Biochemist: The target is a Bacteroidota RNA methyltransferase, possibly just one domain: MAYNENTVQRIRGFLQHTGMDFYEKEMFRGICFMVDDKMCCAAHIDKASGANYLLCRIGDEAYAGALEKDYVIPMEFTGKSMKGYVYVIEDGFRSAKDLAYWLQLCVDFNPFAKRSKRK
The starting binder is a nanobody, numbered sequentially: QVQLQESGGGLVQAGGSLRLSCAASGNLFGVVMSGWYRQAPGKEREFVASILSGGDTVYADSVKGRFTISRDNAKNTVYLQMNSLKPEDTAVYYCAVKELVVIGGVPVVRYWGQGTQVTVSS

The predicted pose of the binder on its target:
């Protein structure tokens, strides 16, 4: 599977509880949660490691601090890091409290996020 | 396992410069970022700078514009160029790497060097 179904349900529940309008978009290796037509977060299984990742779009302001936390790694695309995006490995969002922390950062940043040119 | 060796510390006058080096050896396959941290006596270790595997850099606000992190992949060495040094930069500087260990569900592991002393006199 390209994503962990339990993680998707947990994200869905969080966003529904906050009353946000969102939709889900299936991607190559995961499920992306779109808010205001902008990527907010995603559930992803890393192909190389098989690890269950939460992809978080948290923006530049939170980026440096997030990278210093346990279970957080930079997101890379084509050998380059995507600034403002992090992966959180499953142990970093296993508890409801930890997941809510990351998802709230994503939700808080989303109004300031730039729209993707590709759909 | 990753082994790290810092060098380049020492005593320097305020306003001076130093360049720290961190030579890495062992299995570097899973390293996703490398960085510098510092710890002054009686204080917690604090982040200074990091360089990501893709080449992007991140700096603490206290060192932006004065310090530059760089990497030589051929030598497996990360550098910290420290300019316009201030007495508050006095600390033991540690090199660290963050490695993703490739075993299903595996935690991120950090490796630390032994530290190198930087002392900035007024």
């Amino acid at each position: 599977m390209a994503y962990n179904e339990n993680t998707v349900q947990r994200i869905r529940g969080f966003l529904q509880h906050t009353g946000m309008d969102f939709y889900e978009k299936e991607m190559f290796r995961g499920i992306c949660f779109m808010v205001d037509d902008k990527m907010c977060c995603a559930a992803h299984i890393d192909k190389a490691s098989g690890a269950n990742y939460l992809l978080c779009r948290i923006g530049d302001e939170a980026y440096a601090g997030a990278l210093e936390k346990d279970y957080v790694i930079p997101m890379e695309f084509t050998g380059k890091s995507m600034k403002g995006y992090v992966y959180v490995i499953e142990d970093g969002f296993r508890s409801a409290k930890d997941l809510a922390y990351w998802l709230q950062l994503c939700v808080d940043f989303n109004p300031f996020a730039k729209r993707s040119k590709r759909k | 396992q990753v082994q790290l060796q810092e060098s380049g510390g020492g005593l320097v006058q305020a306003g001076g410069s130093l360049r720290l080096s961190c030579a890495a050896s062992g299995n570097l396959f899973g390293v996703v970022m490398s960085g510098w941290y510092r710890q002054a006596p009686g204080k917690e270790r604090e982040f200074v700078a990091s360089i990501l595997s893709g080449g992007d850099t991140v700096y603490a606000d206290s060192v932006k514009g004065r310090f530059t992190i760089s990497r030589d992949n051929a030598k497996n060495t990360v550098y910290l160029q420290m300019n316009s040094l201030k007495p508050e930069d006095t600390a033991v500087y540690y090199c660290a790497v963050k490695e993703l260990v490739v075993i299903g569900g595996v935690p991120v592991v950090r490796y630390w060097g032994q530290g190198t002393q930087v002392t900035v006199s007024s």
How does it sit?

Structural biologist: It has no convincing placement on the target. Every structure and outcome here is a computed prediction, unverified by experiment.

Biochemist: The first mutant pairs S53P in the binder's CDR2 with V106I in CDR3, neither position having defined contacts. Should it be avoided?

Structural biologist: Yes, predicted binding drops. There is still no reliable pose to explain why, so the start remains our reference.

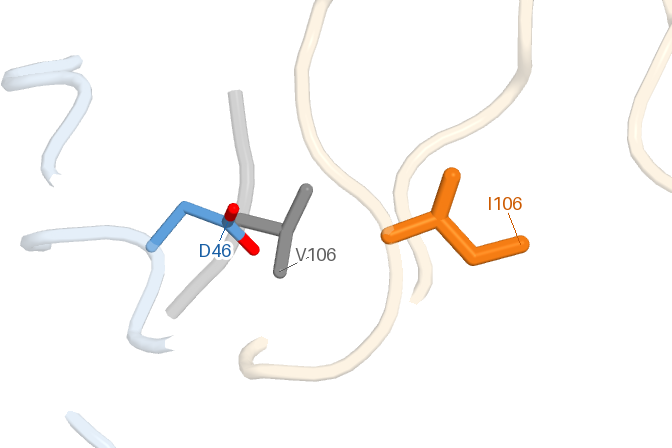
V106I near target D46, with the old binder overlaid on the new pose, the old side chain gray, the new orange and the target blue. Only one of the repeated predictions is pictured each time, with dashes for its possible hydrogen bonds; some don't hold up in repeat predictions, and the text doesn't count them.

Biochemist: Suppose L52Y were present, at another CDR2 position without a known partner. Would this be a poorer binder?

Structural biologist: Yes, a poorer one in the model. It too fails to settle, leaving the cause unclear.

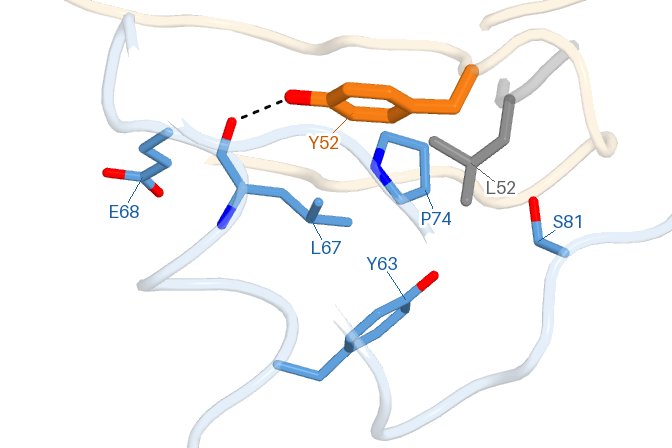
L52Y with target Y63, L67, E68, P74 and S81.

Biochemist: Evaluate L100Y with P107I, both in the still unplaced CDR3: better, worse or equivalent?

Structural biologist: Equivalent, as predicted. Y100 rests against target I73 while I107 finds no consistent partner. We keep the reference.

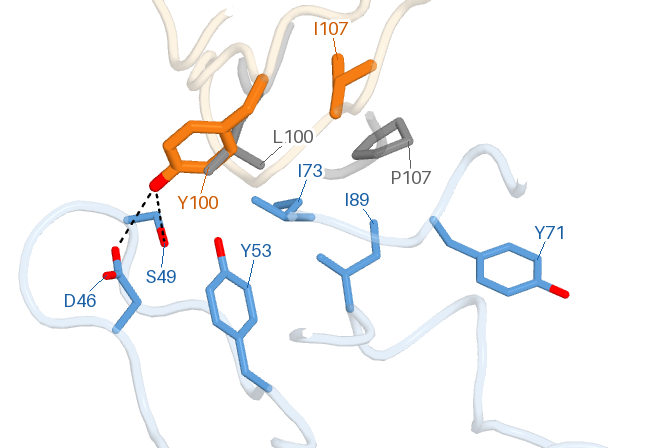
L100Y and P107I with target Y53, Y71, I73 and I89.

Biochemist: Tell me plainly whether D56G, at a CDR2 aspartate with no established contact, helps or harms.

Structural biologist: It helps predicted binding greatly, and becomes the reference. The nanobody now has a defined pose, though G56 only grazes target S81. Perhaps glycine lets the loop bend into place, or losing a negative charge eases its approach to target E76.

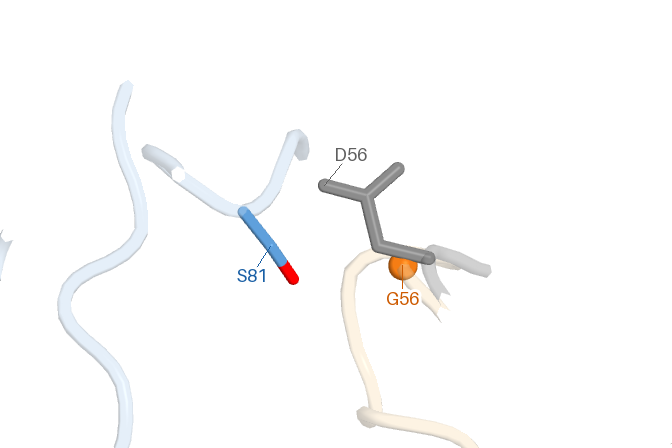
D56G beside target S81.

Biochemist: In that pose, V32 in CDR1 lies against target I73 and P74, and L52 against target Y63, L67, P74 and S81. L100 brushes target Y53, I73 and I89, and G105 brushes target D91. Which way does affinity move with V32F, L52G, L100V and G105R?

Structural biologist: Sharply downward in the prediction, and the pose is lost. Glycine removes the packing side chain at 52 and phenylalanine may crowd 32, but these mutations can't be judged separately.

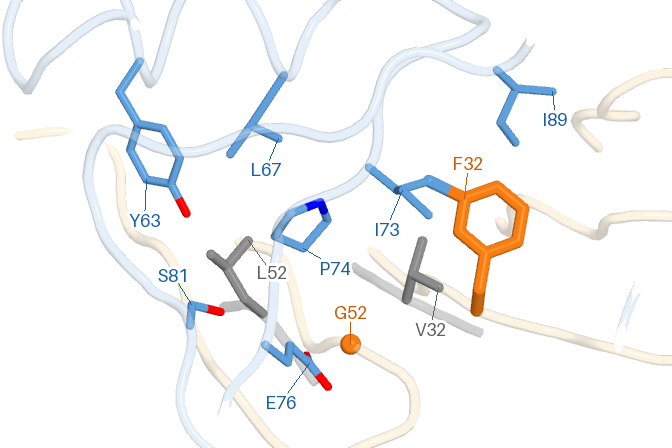
V32F and L52G with target Y63, L67, I73, P74 and S81.

Biochemist: Should L52I with G55R be avoided? L52 has that same packing, and G55 lightly touches target S81.

Structural biologist: Yes, modelled binding falls steeply, with no dependable pose. Isoleucine branches close to the backbone and arginine restricts a glycine-rich loop; either could distort CDR2.

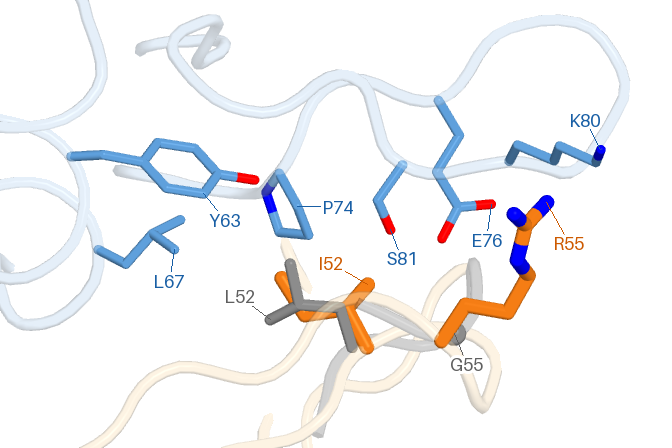
L52I and G55R overlaid on the earlier pose, with target Y63, L67, P74 and S81.

Biochemist: S53 hydrogen-bonds to target E76, and G54's backbone bonds to target E76 and S81, including S81's backbone. With S53F and G54L, would the binder be poorer?

Structural biologist: Yes, much poorer by prediction, and it no longer docks convincingly. Phenylalanine lacks serine's hydroxyl, and such close backbone pairing probably leaves little room for leucine.

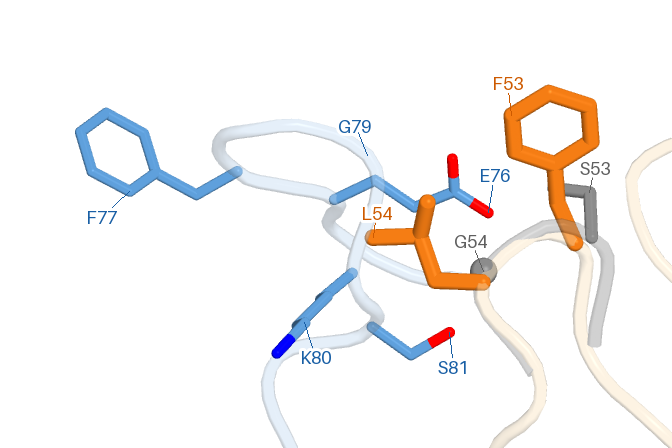
S53F and G54L overlaid on the earlier pose, with target E76, G79, K80 and S81.

Biochemist: Evaluate V58I, V101I, V102T and P107Y together. V58 in CDR2 packs against target Y63 and A64. In CDR3, V101 has no stable partner, V102 meets target S49, and P107 sits on target Y71 and I89.

Structural biologist: A far better binder, computationally, so all four enter the reference. I58 and T102 keep the same partners, and I101 still has none. Y107 only skims target I89, and binder V108 loses its packing on target Y71. Isoleucine may fill the helix surface better, and threonine may suit a polar serine neighbor, but the contacts don't account for the gain or single out a mutation.

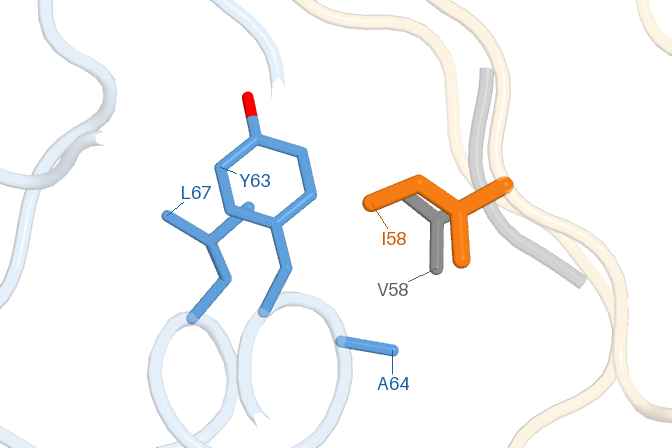
V58I with target Y63, A64 and L67.

Biochemist: Does L52Q alone help or harm? The leucine still lies against target Y63, L67, P74 and S81.

Structural biologist: It harms predicted binding. Q52 hydrogen-bonds to target Y63 and S81, and binder K98, V108 and R110 gain packing on target V72, I89 and D70, respectively. Those gains apparently don't repay the leucine's lost nonpolar contact, so L52 stays.

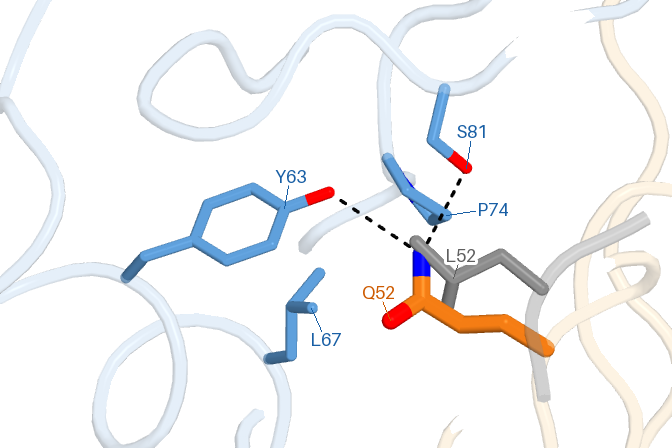
L52Q with target Y63, L67, P74 and S81.

Biochemist: L100 still just brushes the target, while V106 packs against target A51 and I89. Where does affinity go with L100Y and V106D?

Structural biologist: Far downward in the model, with no credible pose. I suspect the aspartate, which puts charge against a nonpolar patch. Y100 was tolerated earlier, though in a different background.

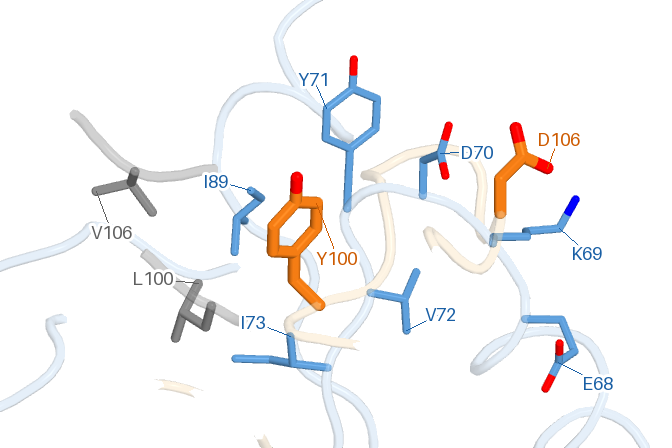
L100Y and V106D overlaid on the earlier pose, with target Y71, V72, I73 and I89.

Biochemist: Should L100F with Y107N be avoided? Both old residues make only glancing contacts, including with target I89.

Structural biologist: Yes, predicted binding drops heavily. F100 lies against target M75, E76 and Y87, N107 grazes target D46 and Y53, and binder L52 loses target P74. The changed partners suggest that CDR3 shifts at the expense of CDR2's fit.

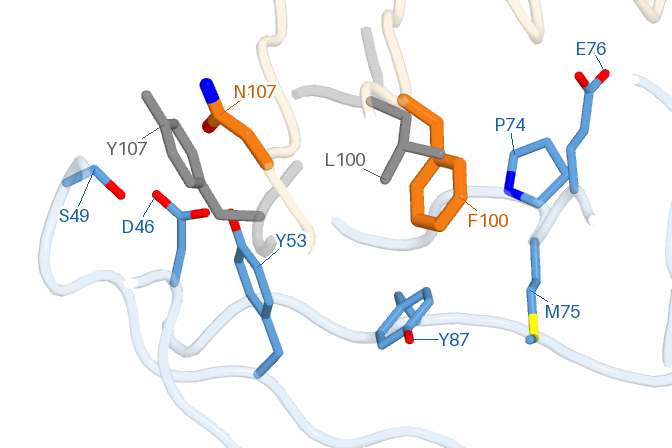
L100F and Y107N, with the old binder overlaid on the new pose, near target D46, Y53, M75, E76 and Y87.

Biochemist: Suppose we had L52D, G54R, L100P and R110K. L52, G54 and L100 sit as before, and R110 in CDR3 forms a salt bridge with target E68 and bonds to its backbone. A poorer binder?

Structural biologist: Yes, predicted to be far poorer, without a trustworthy pose. Each mutation is a suspect: charge in a nonpolar site at 52, bulk at 54, a constrained backbone at 100, and fewer hydrogen-bond donors at 110.

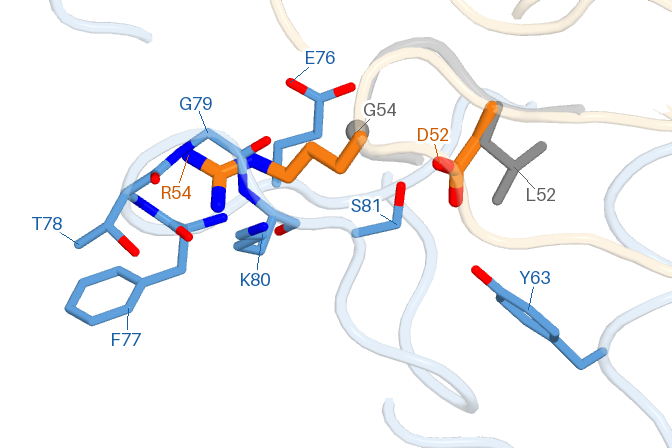
L52D and G54R overlaid on the earlier pose, with target Y63, E76 and S81.

Biochemist: Evaluate L52M with T102D. The leucine has its usual partners, and T102 rests on target S49.

Structural biologist: A much worse binder in the model. M52 retains only target Y63, and D102 has no lasting contact. Both loops lose packing, so either mutation may be responsible.

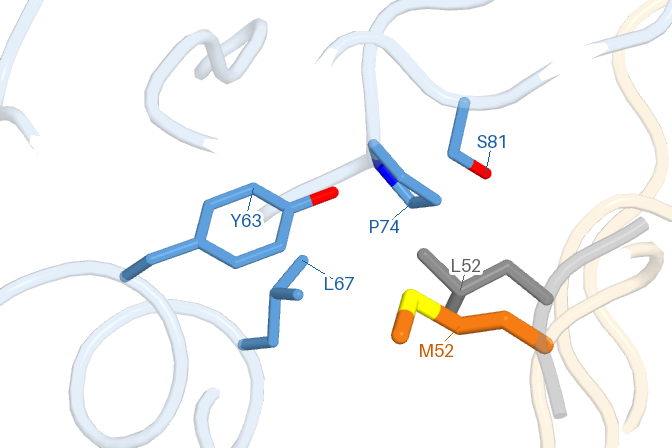
L52M with target Y63, L67, P74 and S81.

Biochemist: Do S53A, L100I, V106I and V108A together help or harm? S53 bonds to target E76, V106 covers target A51 and I89, and L100 and V108 both skim target I73 and I89, among others.

Structural biologist: They harm predicted binding badly. A53 cannot make the side-chain hydrogen bond, and I106 keeps target A51 but loses I89. I100 packs against target I73, while A108 merely grazes target D70, Y71 and I89. The losses at 53 and 106 plausibly outweigh the gain at 100.

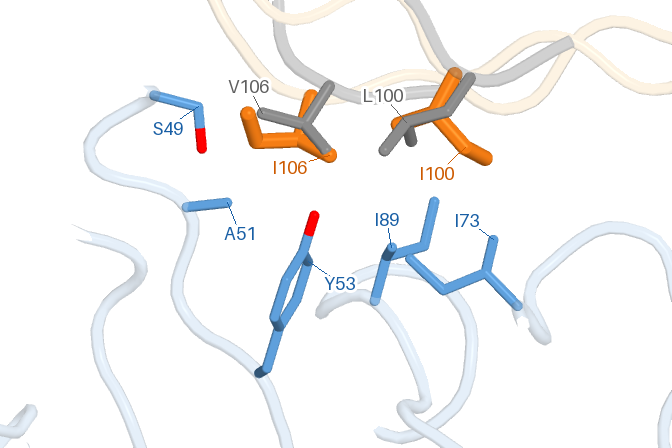
V106I and L100I with target A51, Y53, I73 and I89.

Biochemist: Which way does affinity move with L52Q and Y107R together? L52 packs against target Y63, L67, P74 and S81, and Y107 skims target I89.

Structural biologist: Upward, by prediction, making this the reference. Q52 hydrogen-bonds to target Y63 and S81 and now also packs against target P74. Binder G56 gains a backbone bond to target S81, and V108 packs against target Y71 and I89. Since L52Q alone was worse, Y107R makes the difference in this background. Yet R107 hardly touches target I89, so its effect may be indirect, through loop shape or charge.

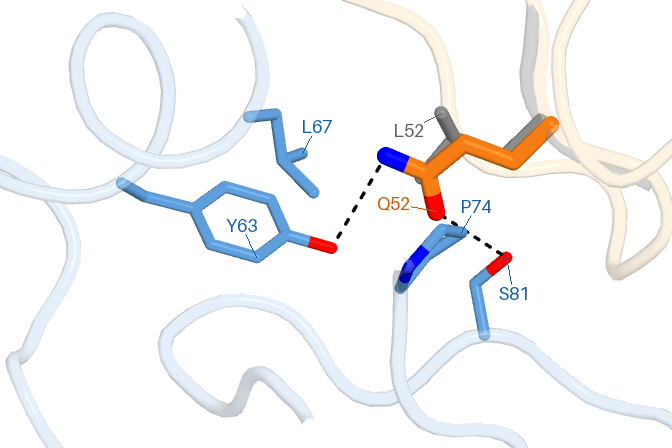
L52Q with target Y63, L67, P74 and S81.

Biochemist: Which design is best overall?

Structural biologist: That one, carrying L52Q, D56G, V58I, V101I, V102T and P107R. It has a confident modelled interface and is predicted to bind far better than the start.
Its sequence is: QVQLQESGGGLVQAGGSLRLSCAASGNLFGVVMSGWYRQAPGKEREFVASIQSGGGTIYADSVKGRFTISRDNAKNTVYLQMNSLKPEDTAVYYCAVKELITIGGVRVVRYWGQGTQVTVSS

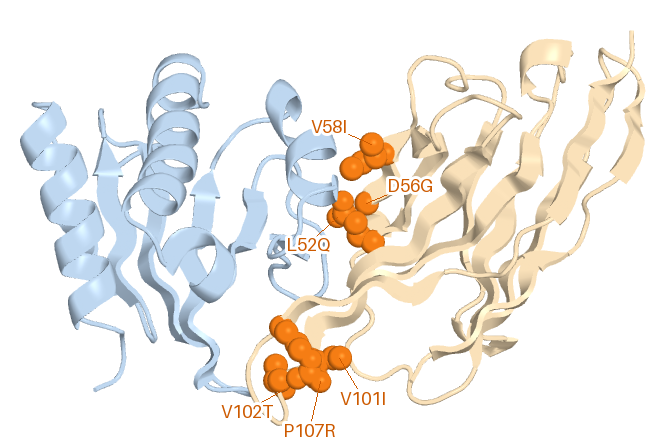
The final complex, with the target pale blue, the binder pale orange and side chains differing from the start as orange spheres.

Biochemist: So what does this target want from a binder?

Structural biologist: The predictions favor a compact CDR2 against target E76 and S81, with serine's hydroxyl at 53 and glycines at 54 to 56. Binder position 52 suits leucine for packing or, alongside R107, glutamine for hydrogen bonds.

They also favor nonpolar cover: binder V32 and M33 over target L67, I73 and P74, I58 on target Y63 and A64, and V106 and V108 around target I89, with the small, uncharged T102 beside target S49. Target E68 is held by binder R110 and framework Y37 and F47, while binder K98 bonds to the target backbone at L67, K69 and V72. K98 and those framework residues are never varied, so only their contacts support them.

Avoid aspartate at binder position 56 and, more tentatively, at 52, 102 and 106, along with bulky residues at 53 to 55. Those tentative warnings come from combined mutations, so the predictions disfavor the combinations more surely than any one member.